The target is KH homology domain-containing protein 1-like, from Eutheria.

Target sequence: MDIDGFNENAWWTLPENFDVPLVTFIDEAQEEHIFGHEDVYLRSIELHSNTLIQLERWFTASGQTRVTVVGPLRAKRWLMDMIRSVGSQQAYHQARGEKMLHRVQNQPLTKADLDNSFSMLAYIFGLILDMVFGF

Starting binder sequence: LEVSFLYYMLLFVRKQIKYAVKGGDEREDIMELFKELKDLYREMKEKAKNDDDMELVRKAYDKVVEIENLLS

Predicted starting complex, target first:
């Protein structure tokens, strides 16, 4: 058993984890909410999620920050899901995002956390909404 | 290896240098990371083959200069 042979803490040793970075944009209030004042939680979120997160402030004329996430596929997807959920106008999604945010700010994500970031029902429901209503 | 892949590896190494400086790591260890940073930049220059690659090379150069200034 190699606890270290599947060591996700060494994610940077696998070249495929640097492929296909995921990008999103957040405003200043969202950045302070997720990453803290002066990005004080950035390192903790990176360490807990096994990712590299690049923040480029004032990227757009309106002052948005470009967020780039690099890392293992499930970790990248989880972080993007968290960021989008925190910013959602729907109370259920926002509440879920807040729980995810609290989790990653304070504790390393487990394999179970990463596997559950996309519930099959939520994913399928989102696809149905896209097809029917053009979301 | 794609130039974009090398760029993000360079960003990762750059961040490790910044953390090592802040944490008071040995200068010899920090300089070894800086050598890796410069090697990544050199490889990017060698592999760049289009305008998008060259833009990443330019950004990487700025990052190497930033670290050089940090360590001076």

Every structure and every effect on binding described here is a computed estimate, presumably reasonable but never measured.

Does swapping Tyr19 to Gln, in the binder's first helix, make it a weaker binder of the target?

Prediction: Yes, far weaker. In the starting design, Tyr19 rests against target Arg43 and hydrogen-bonds to target Glu46. Gln can also form hydrogen bonds but lacks the broad ring, a possible cause that cannot be checked because the mutant has no reliable modelled placement. The starting design remains the reference, the best design so far, against which each mutant is judged.

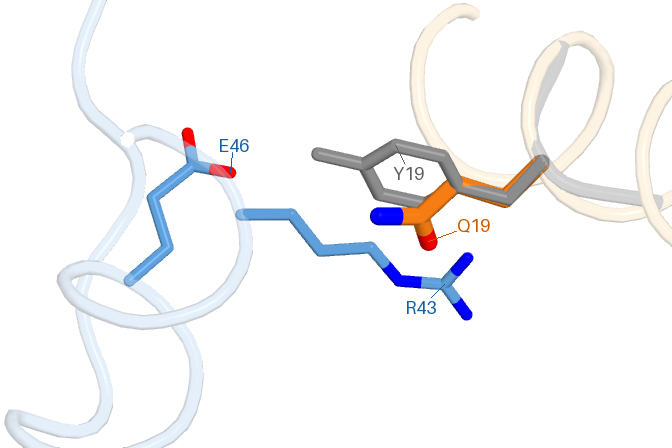
Tyr19 to Gln, laid onto the reference pose, with the old side chain in gray, the new one in orange, and target Arg43 and Glu46 in blue. Here and below, any dashes link polar atoms that lie close in one sampled model; the discussion ignores those that don't recur across predictions.

Does binding survive the swap of Tyr19 to Glu intact?

Prediction: No, it weakens sharply. Glu could in principle pair with target Arg43, but it gives up the ring and brings a negative charge toward target Glu46. Either might hurt, though how this mutant would sit on the target is uncertain. Tyr19 stays.

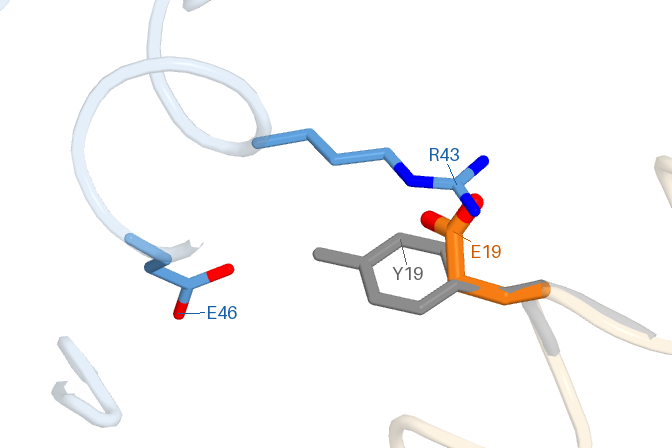
Tyr19 to Glu, overlaid on the reference pose beside target Arg43 and Glu46.

Does a mutant with both Phe5 to Val and Met9 to Phe, in the first helix, retain, exceed or fall short of the reference's binding?

Prediction: It exceeds it by a wide margin. Phe5 only grazes target Pro15 and Phe18, whereas Val5 settles against target Phe18 and Asp19. Position 9 meets Phe18 before and after. The binder shifts, and its Tyr8 now reaches Phe18 too, suggesting a closer fit around that hydrophobic ring. This comparison cannot divide the credit between the swaps, and both pass into the new reference.

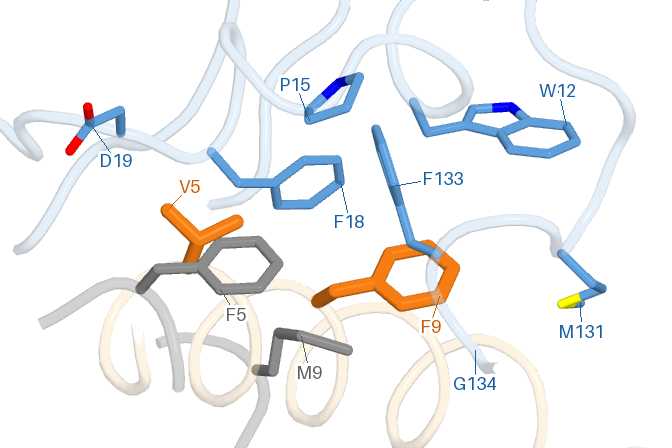
Phe5 to Val and Met9 to Phe, with target residues including Trp12, Pro15, Phe18 and Asp19.

Does swapping Tyr19 to Asp weaken this new reference?

Prediction: Yes, it does. Asp19 keeps contact with target Arg43 and forms a salt bridge to it, and in the shifted pose binder Gln16 hydrogen-bonds to the same arginine. The hydrogen bond to target Glu46 is gone, however. The new polar contacts apparently cannot replace what tyrosine supplies, and the swap is dropped.

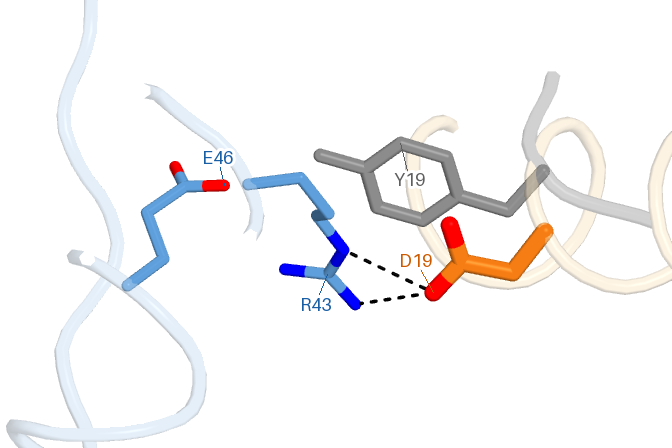
Tyr19 to Asp, next to target Arg43 and Glu46.

Does binding hold up after swapping Leu1 to Ser, at the binder's N-terminal tip?

Prediction: Yes, it is about the same. Leu1 only brushes target Pro15, and after a shift in pose Ser1 is just as lightly in touch with target Asp19. Neither seems to contribute much, and the reference keeps Leu1.

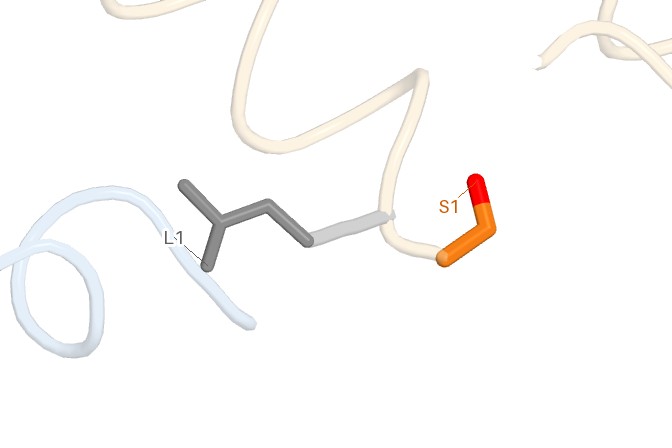
Leu1 to Ser, with the old binder laid onto the new pose and no target residue near enough to draw.

Does the Lys49 to Glu mutant, altered in a binder loop, match, exceed or fall short of the reference?

Prediction: It roughly matches it. Neither residue makes lasting contact with the target, which probably explains why reversing the charge matters so little. The pose moves and brings binder Glu2 near the likewise negative target Asp19, without an evident net cost. Lys49 is kept.

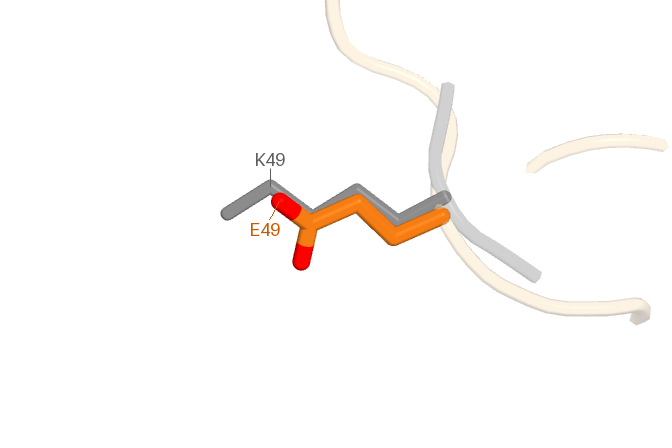
Lys49 to Glu, with no target residue close enough to show.

Does swapping Leu6 to Ile, in the first helix, loosen the binder's hold?

Prediction: No, binding is essentially unchanged. Although position 6 adjoins the binder's interface residue Val5, neither Leu nor Ile engages the target steadily. Consecutive side chains on a helix point about 100 degrees apart, so neighbors can have very different roles. Leu6 remains.

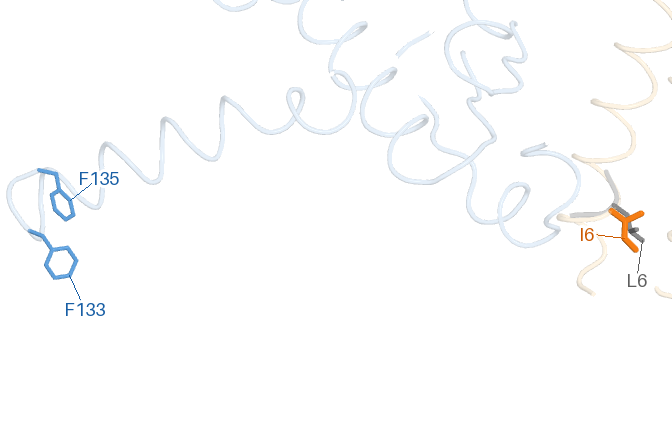
Leu6 to Ile, with target Phe133 and Phe135.

Does binding survive Phe12 to Arg in the first helix together with Leu40 to Asn in the second?

Prediction: No, it becomes much weaker, and no dependable bound arrangement emerges. In the reference, Phe12 nestles among target Trp11, Trp12 and Phe18, an aromatic patch likely to suit a charged Arg poorly. Leu40 has no regular contact with the target, but Asn there could destabilize the binder's own helix. Either swap or both may be responsible, and neither is kept.

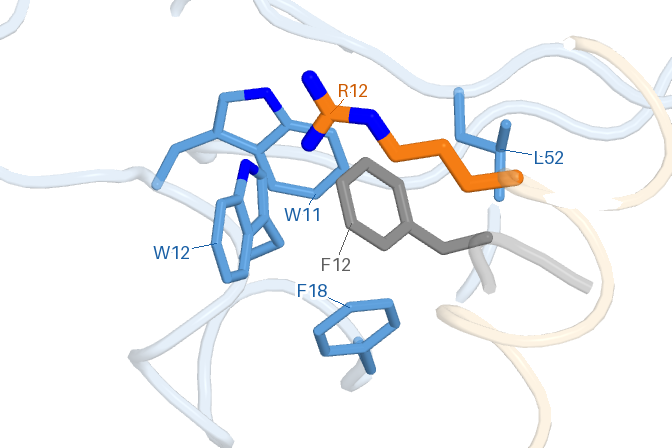
Phe12 to Arg, among target Trp11, Trp12, Phe18 and Leu52.

With Leu1 to Tyr at the tip and Tyr8 to Trp in the first helix, does the mutant retain, exceed or fall short of the reference's binding?

Prediction: It falls far short. Tyr8 lies against target Phe18, Pro21, Thr68 and Val70, while Leu1 hardly reaches target Pro15. The bulkier Trp may not fit where Tyr does, but the mutant cannot be placed with confidence, and a cost from Tyr1 cannot be excluded. The reference stands.

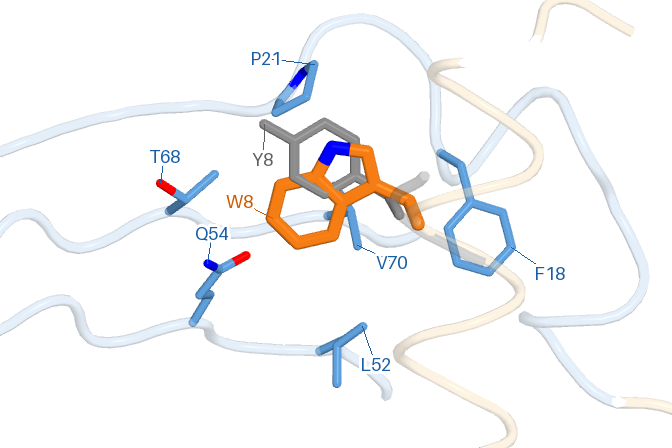
Tyr8 to Trp, with target residues including Phe18, Pro21, Thr68 and Val70.

Does swapping Phe9 to Val make this a weaker binder?

Prediction: Yes, weaker. Val9 still touches target Phe18, as Phe9 does, but the binder moves and its Val5 loses contact with that ring. A short side chain that branches close to the backbone may fill this space less well, and Val is also a poorer helix former. Phe9 stays in the reference.

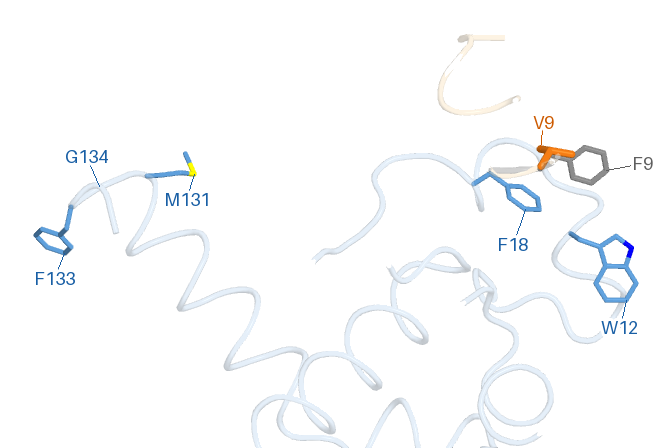
Phe9 to Val, with target Trp12, Phe18, Met131, Phe133 and Gly134.

Does binding come through the swap of Val5 to His intact?

Prediction: No, it weakens. His5 stays against target Asp19 and adds a hydrogen bond to it, but lacks valine's contact with target Phe18. Binder Tyr8 and Phe12 also come away from Phe18. The hydrogen bond seems a poor trade for that hydrophobic packing, so Val5 is retained.

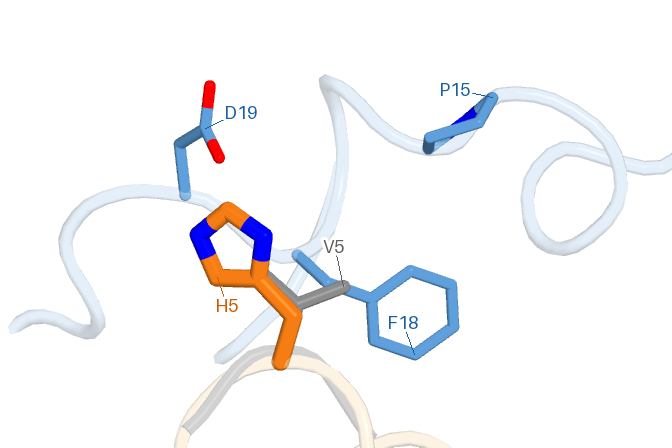
Val5 to His, beside target Pro15, Phe18 and Asp19.

Does the Gly23 to Asp mutant, altered at the far end of the first helix, retain, exceed or fall short of the reference's binding?

Prediction: It exceeds it. Gly23 has no side chain to offer the target, whereas Asp23, with a shift in pose, forms a salt bridge to target Arg43. Asp at position 19 reaches the same partner at the expense of the tyrosine. Here the charge pair comes with Tyr19 still in place, which plausibly explains the difference. This mutant becomes the reference.

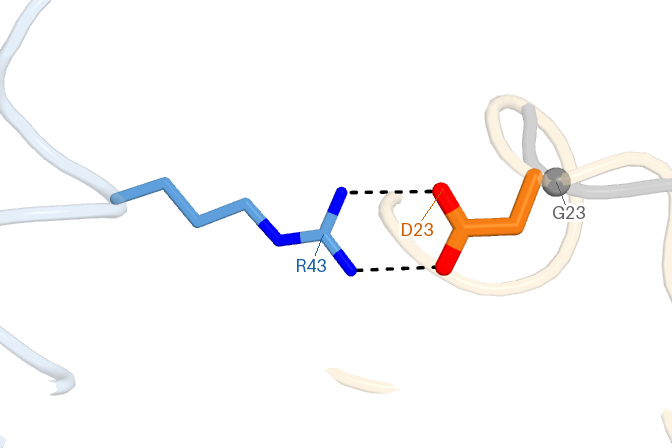
Gly23 to Asp, with target Arg43.

Does swapping Tyr8 to Phe weaken binding?

Prediction: No, it stays about level. Phe8 covers the same target residues, Phe18, Pro21, Thr68 and Val70, and binder Val5 picks up contact with target Pro15. The ring therefore appears to do the work, with the hydroxyl adding little. The reference keeps Tyr8.

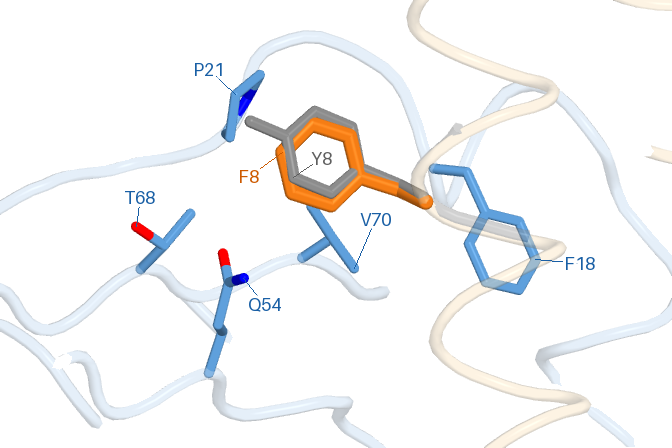
Tyr8 to Phe, with target Phe18, Pro21, Gln54, Thr68 and Val70.

Does binding survive the swap of Phe9 to Met, which restores the starting residue?

Prediction: Yes, and it improves. Met9 leans on target Phe18 as Phe9 does, while binder Val5 trades its contact with Phe18 for one with target Pro15. The contacts do not clearly explain the gain, though flexible Met may adapt better to the surface. The result also suggests that Phe5 to Val drives the earlier paired improvement. Met9 is carried into the new reference.

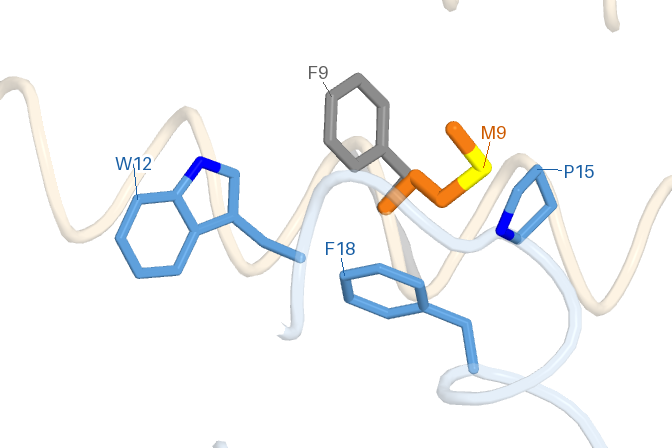
Phe9 to Met, near target Trp12, Pro15 and Phe18.

Does the Met9 to Val mutant equal, exceed or fall short of this reference?

Prediction: It falls short. Val9 keeps the contact with target Phe18, but binder Val5 slips off target Pro15. Val now trails both Phe and Met at position 9, which suggests a need for greater reach or better helix support. Met9 stays.

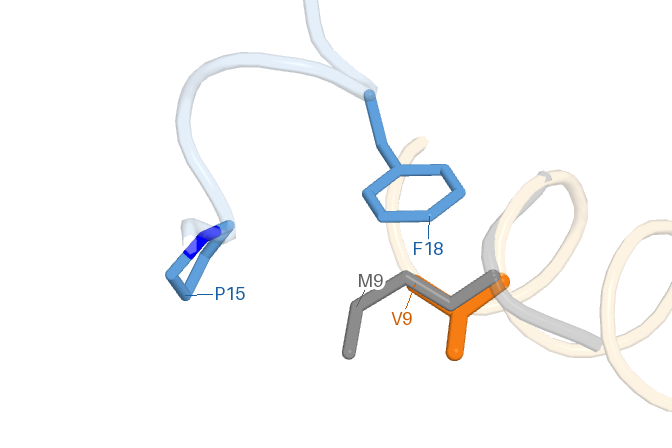
Met9 to Val, beside target Pro15 and Phe18.

Does swapping Tyr19 to Thr make the binder weaker?

Prediction: Yes, weaker. The short Thr scarcely reaches target Arg43 and makes no hydrogen bond to target Glu46. Binder Asp23 also loses its salt bridge to Arg43, hinting that the tyrosine ring helps position the arginine. A new contact between binder Phe12 and target Leu52 does not appear to compensate, and the swap is set aside.

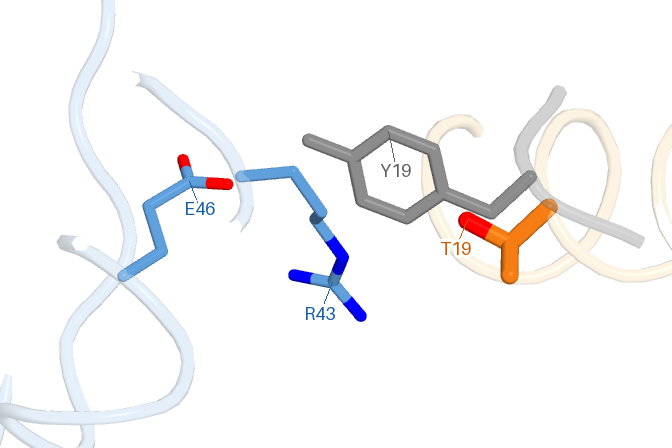
Tyr19 to Thr, with target Arg43 and Glu46.

Does binding withstand Phe12 to Tyr combined with Ala60 to Gly, in the binder's third helix?

Prediction: Yes, it is essentially intact. Tyr12 sits against target Trp11, Trp12 and Phe18 just as Phe12 does, so this patch seems to accept a hydroxyl when the ring is preserved. Position 60 has no persistent contact with the target in either form. With no clear gain, neither swap is adopted.

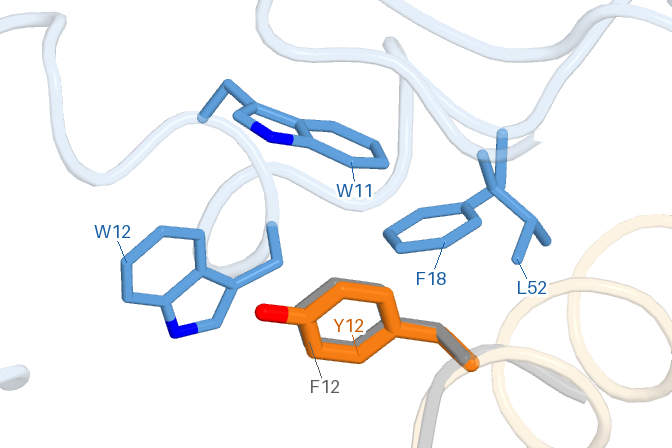
Phe12 to Tyr, among target Trp11, Trp12, Phe18 and Leu52.

Does a mutant with Phe12 to Met and Tyr19 to Glu retain, exceed or fall short of the reference's binding?

Prediction: It falls short. Met12 keeps the target's aromatic partners and adds target Leu52. Glu19 lies against target Arg43 and forms a salt bridge with it, but the hydrogen bond to target Glu46 disappears, as does the bridge from binder Asp23. The acids may be competing for the arginine. Binder Val5 gains contact with target Phe18, and binder Lys15 meets Arg43 while losing its hydrogen bond to the backbone of target Ile53. The cost cannot be assigned to either swap alone, and both are dropped.

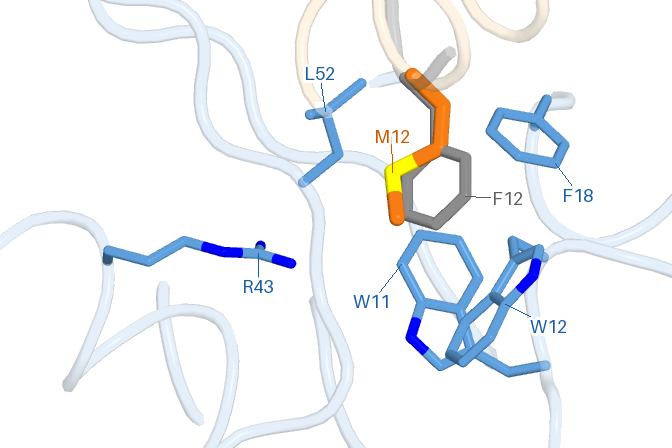
Phe12 to Met, with target Trp11, Trp12, Phe18, Arg43 and Leu52.

Do Tyr8 to Val and Met9 to Phe together make a weaker binder?

Prediction: Yes, far weaker, with no trustworthy pose to inspect. Val is probably too small to span target Phe18, Pro21, Thr68 and Val70 as Tyr8 does. Phe9 trails Met9 but still sits against target Phe18 in earlier references, so suspicion falls mainly on losing the ring at position 8, although that swap is not tested alone. Neither is kept.

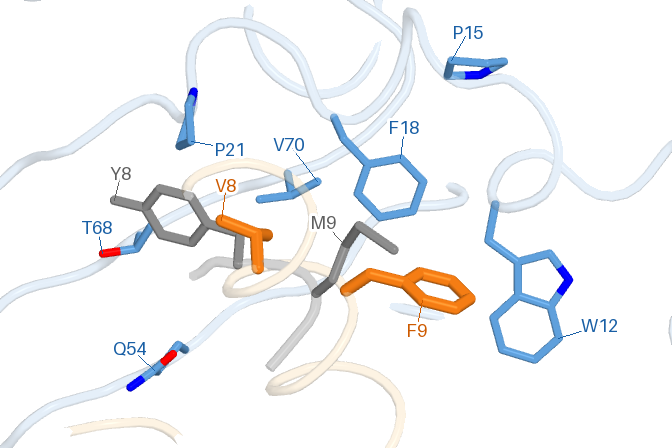
Tyr8 to Val and Met9 to Phe, with target residues including Phe18, Pro21, Thr68 and Val70.

The best design overall differs from the start by Phe5 to Val and Gly23 to Asp. It is predicted to bind far better than the start, with a confidently modelled interface.

Final binder sequence: LEVSVLYYMLLFVRKQIKYAVKDGDEREDIMELFKELKDLYREMKEKAKNDDDMELVRKAYDKVVEIENLLS

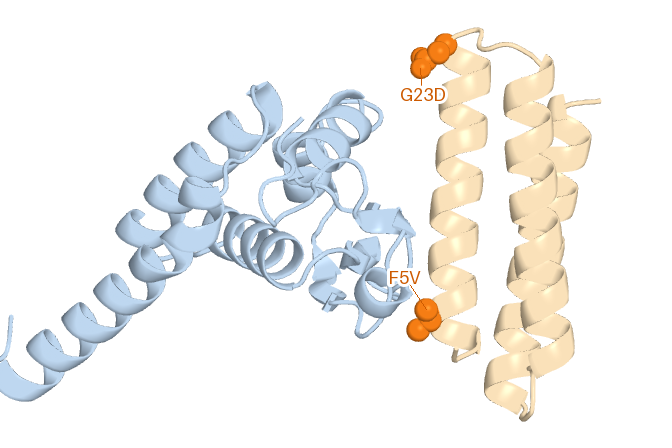
The whole final complex, with the target in pale blue, the binder in pale orange, and the side chains that differ from the start as orange spheres.

The predictions favor a binder that presents one face of its first helix, hydrophobic at one end and polar at the other. At the hydrophobic end, position 5 suits a compact Val against target Pro15 and Asp19. Position 8 takes Tyr or Phe across target Phe18, Pro21, Thr68 and Val70. Position 9, also on target Phe18, prefers Met to Phe and either to Val, while position 12 suits Phe or Tyr against target Trp11, Trp12 and Phe18.

At the polar end, the favored design keeps binder Lys15, which lies against target Leu52, forms a salt bridge with target Glu46 and hydrogen-bonds to the backbone of target Ile53, though no swap tests it. Position 19 favors Tyr, which engages both target Arg43 and Glu46, and position 23 favors Asp to pair with Arg43. Binder positions 1, 6, 49 and 60 appear to matter little, tolerating Ser, Ile, Glu and Gly respectively.

The predictions argue against Gln, Glu, Asp or Thr at binder position 19, His at 5 and Val at 9. Less certainly, because they appear only in paired swaps, they also disfavor Trp or Val at 8 and Arg or Met at 12. On this target, a new polar contact is expected to help when it leaves Tyr19 and the packing around target Phe18 in place.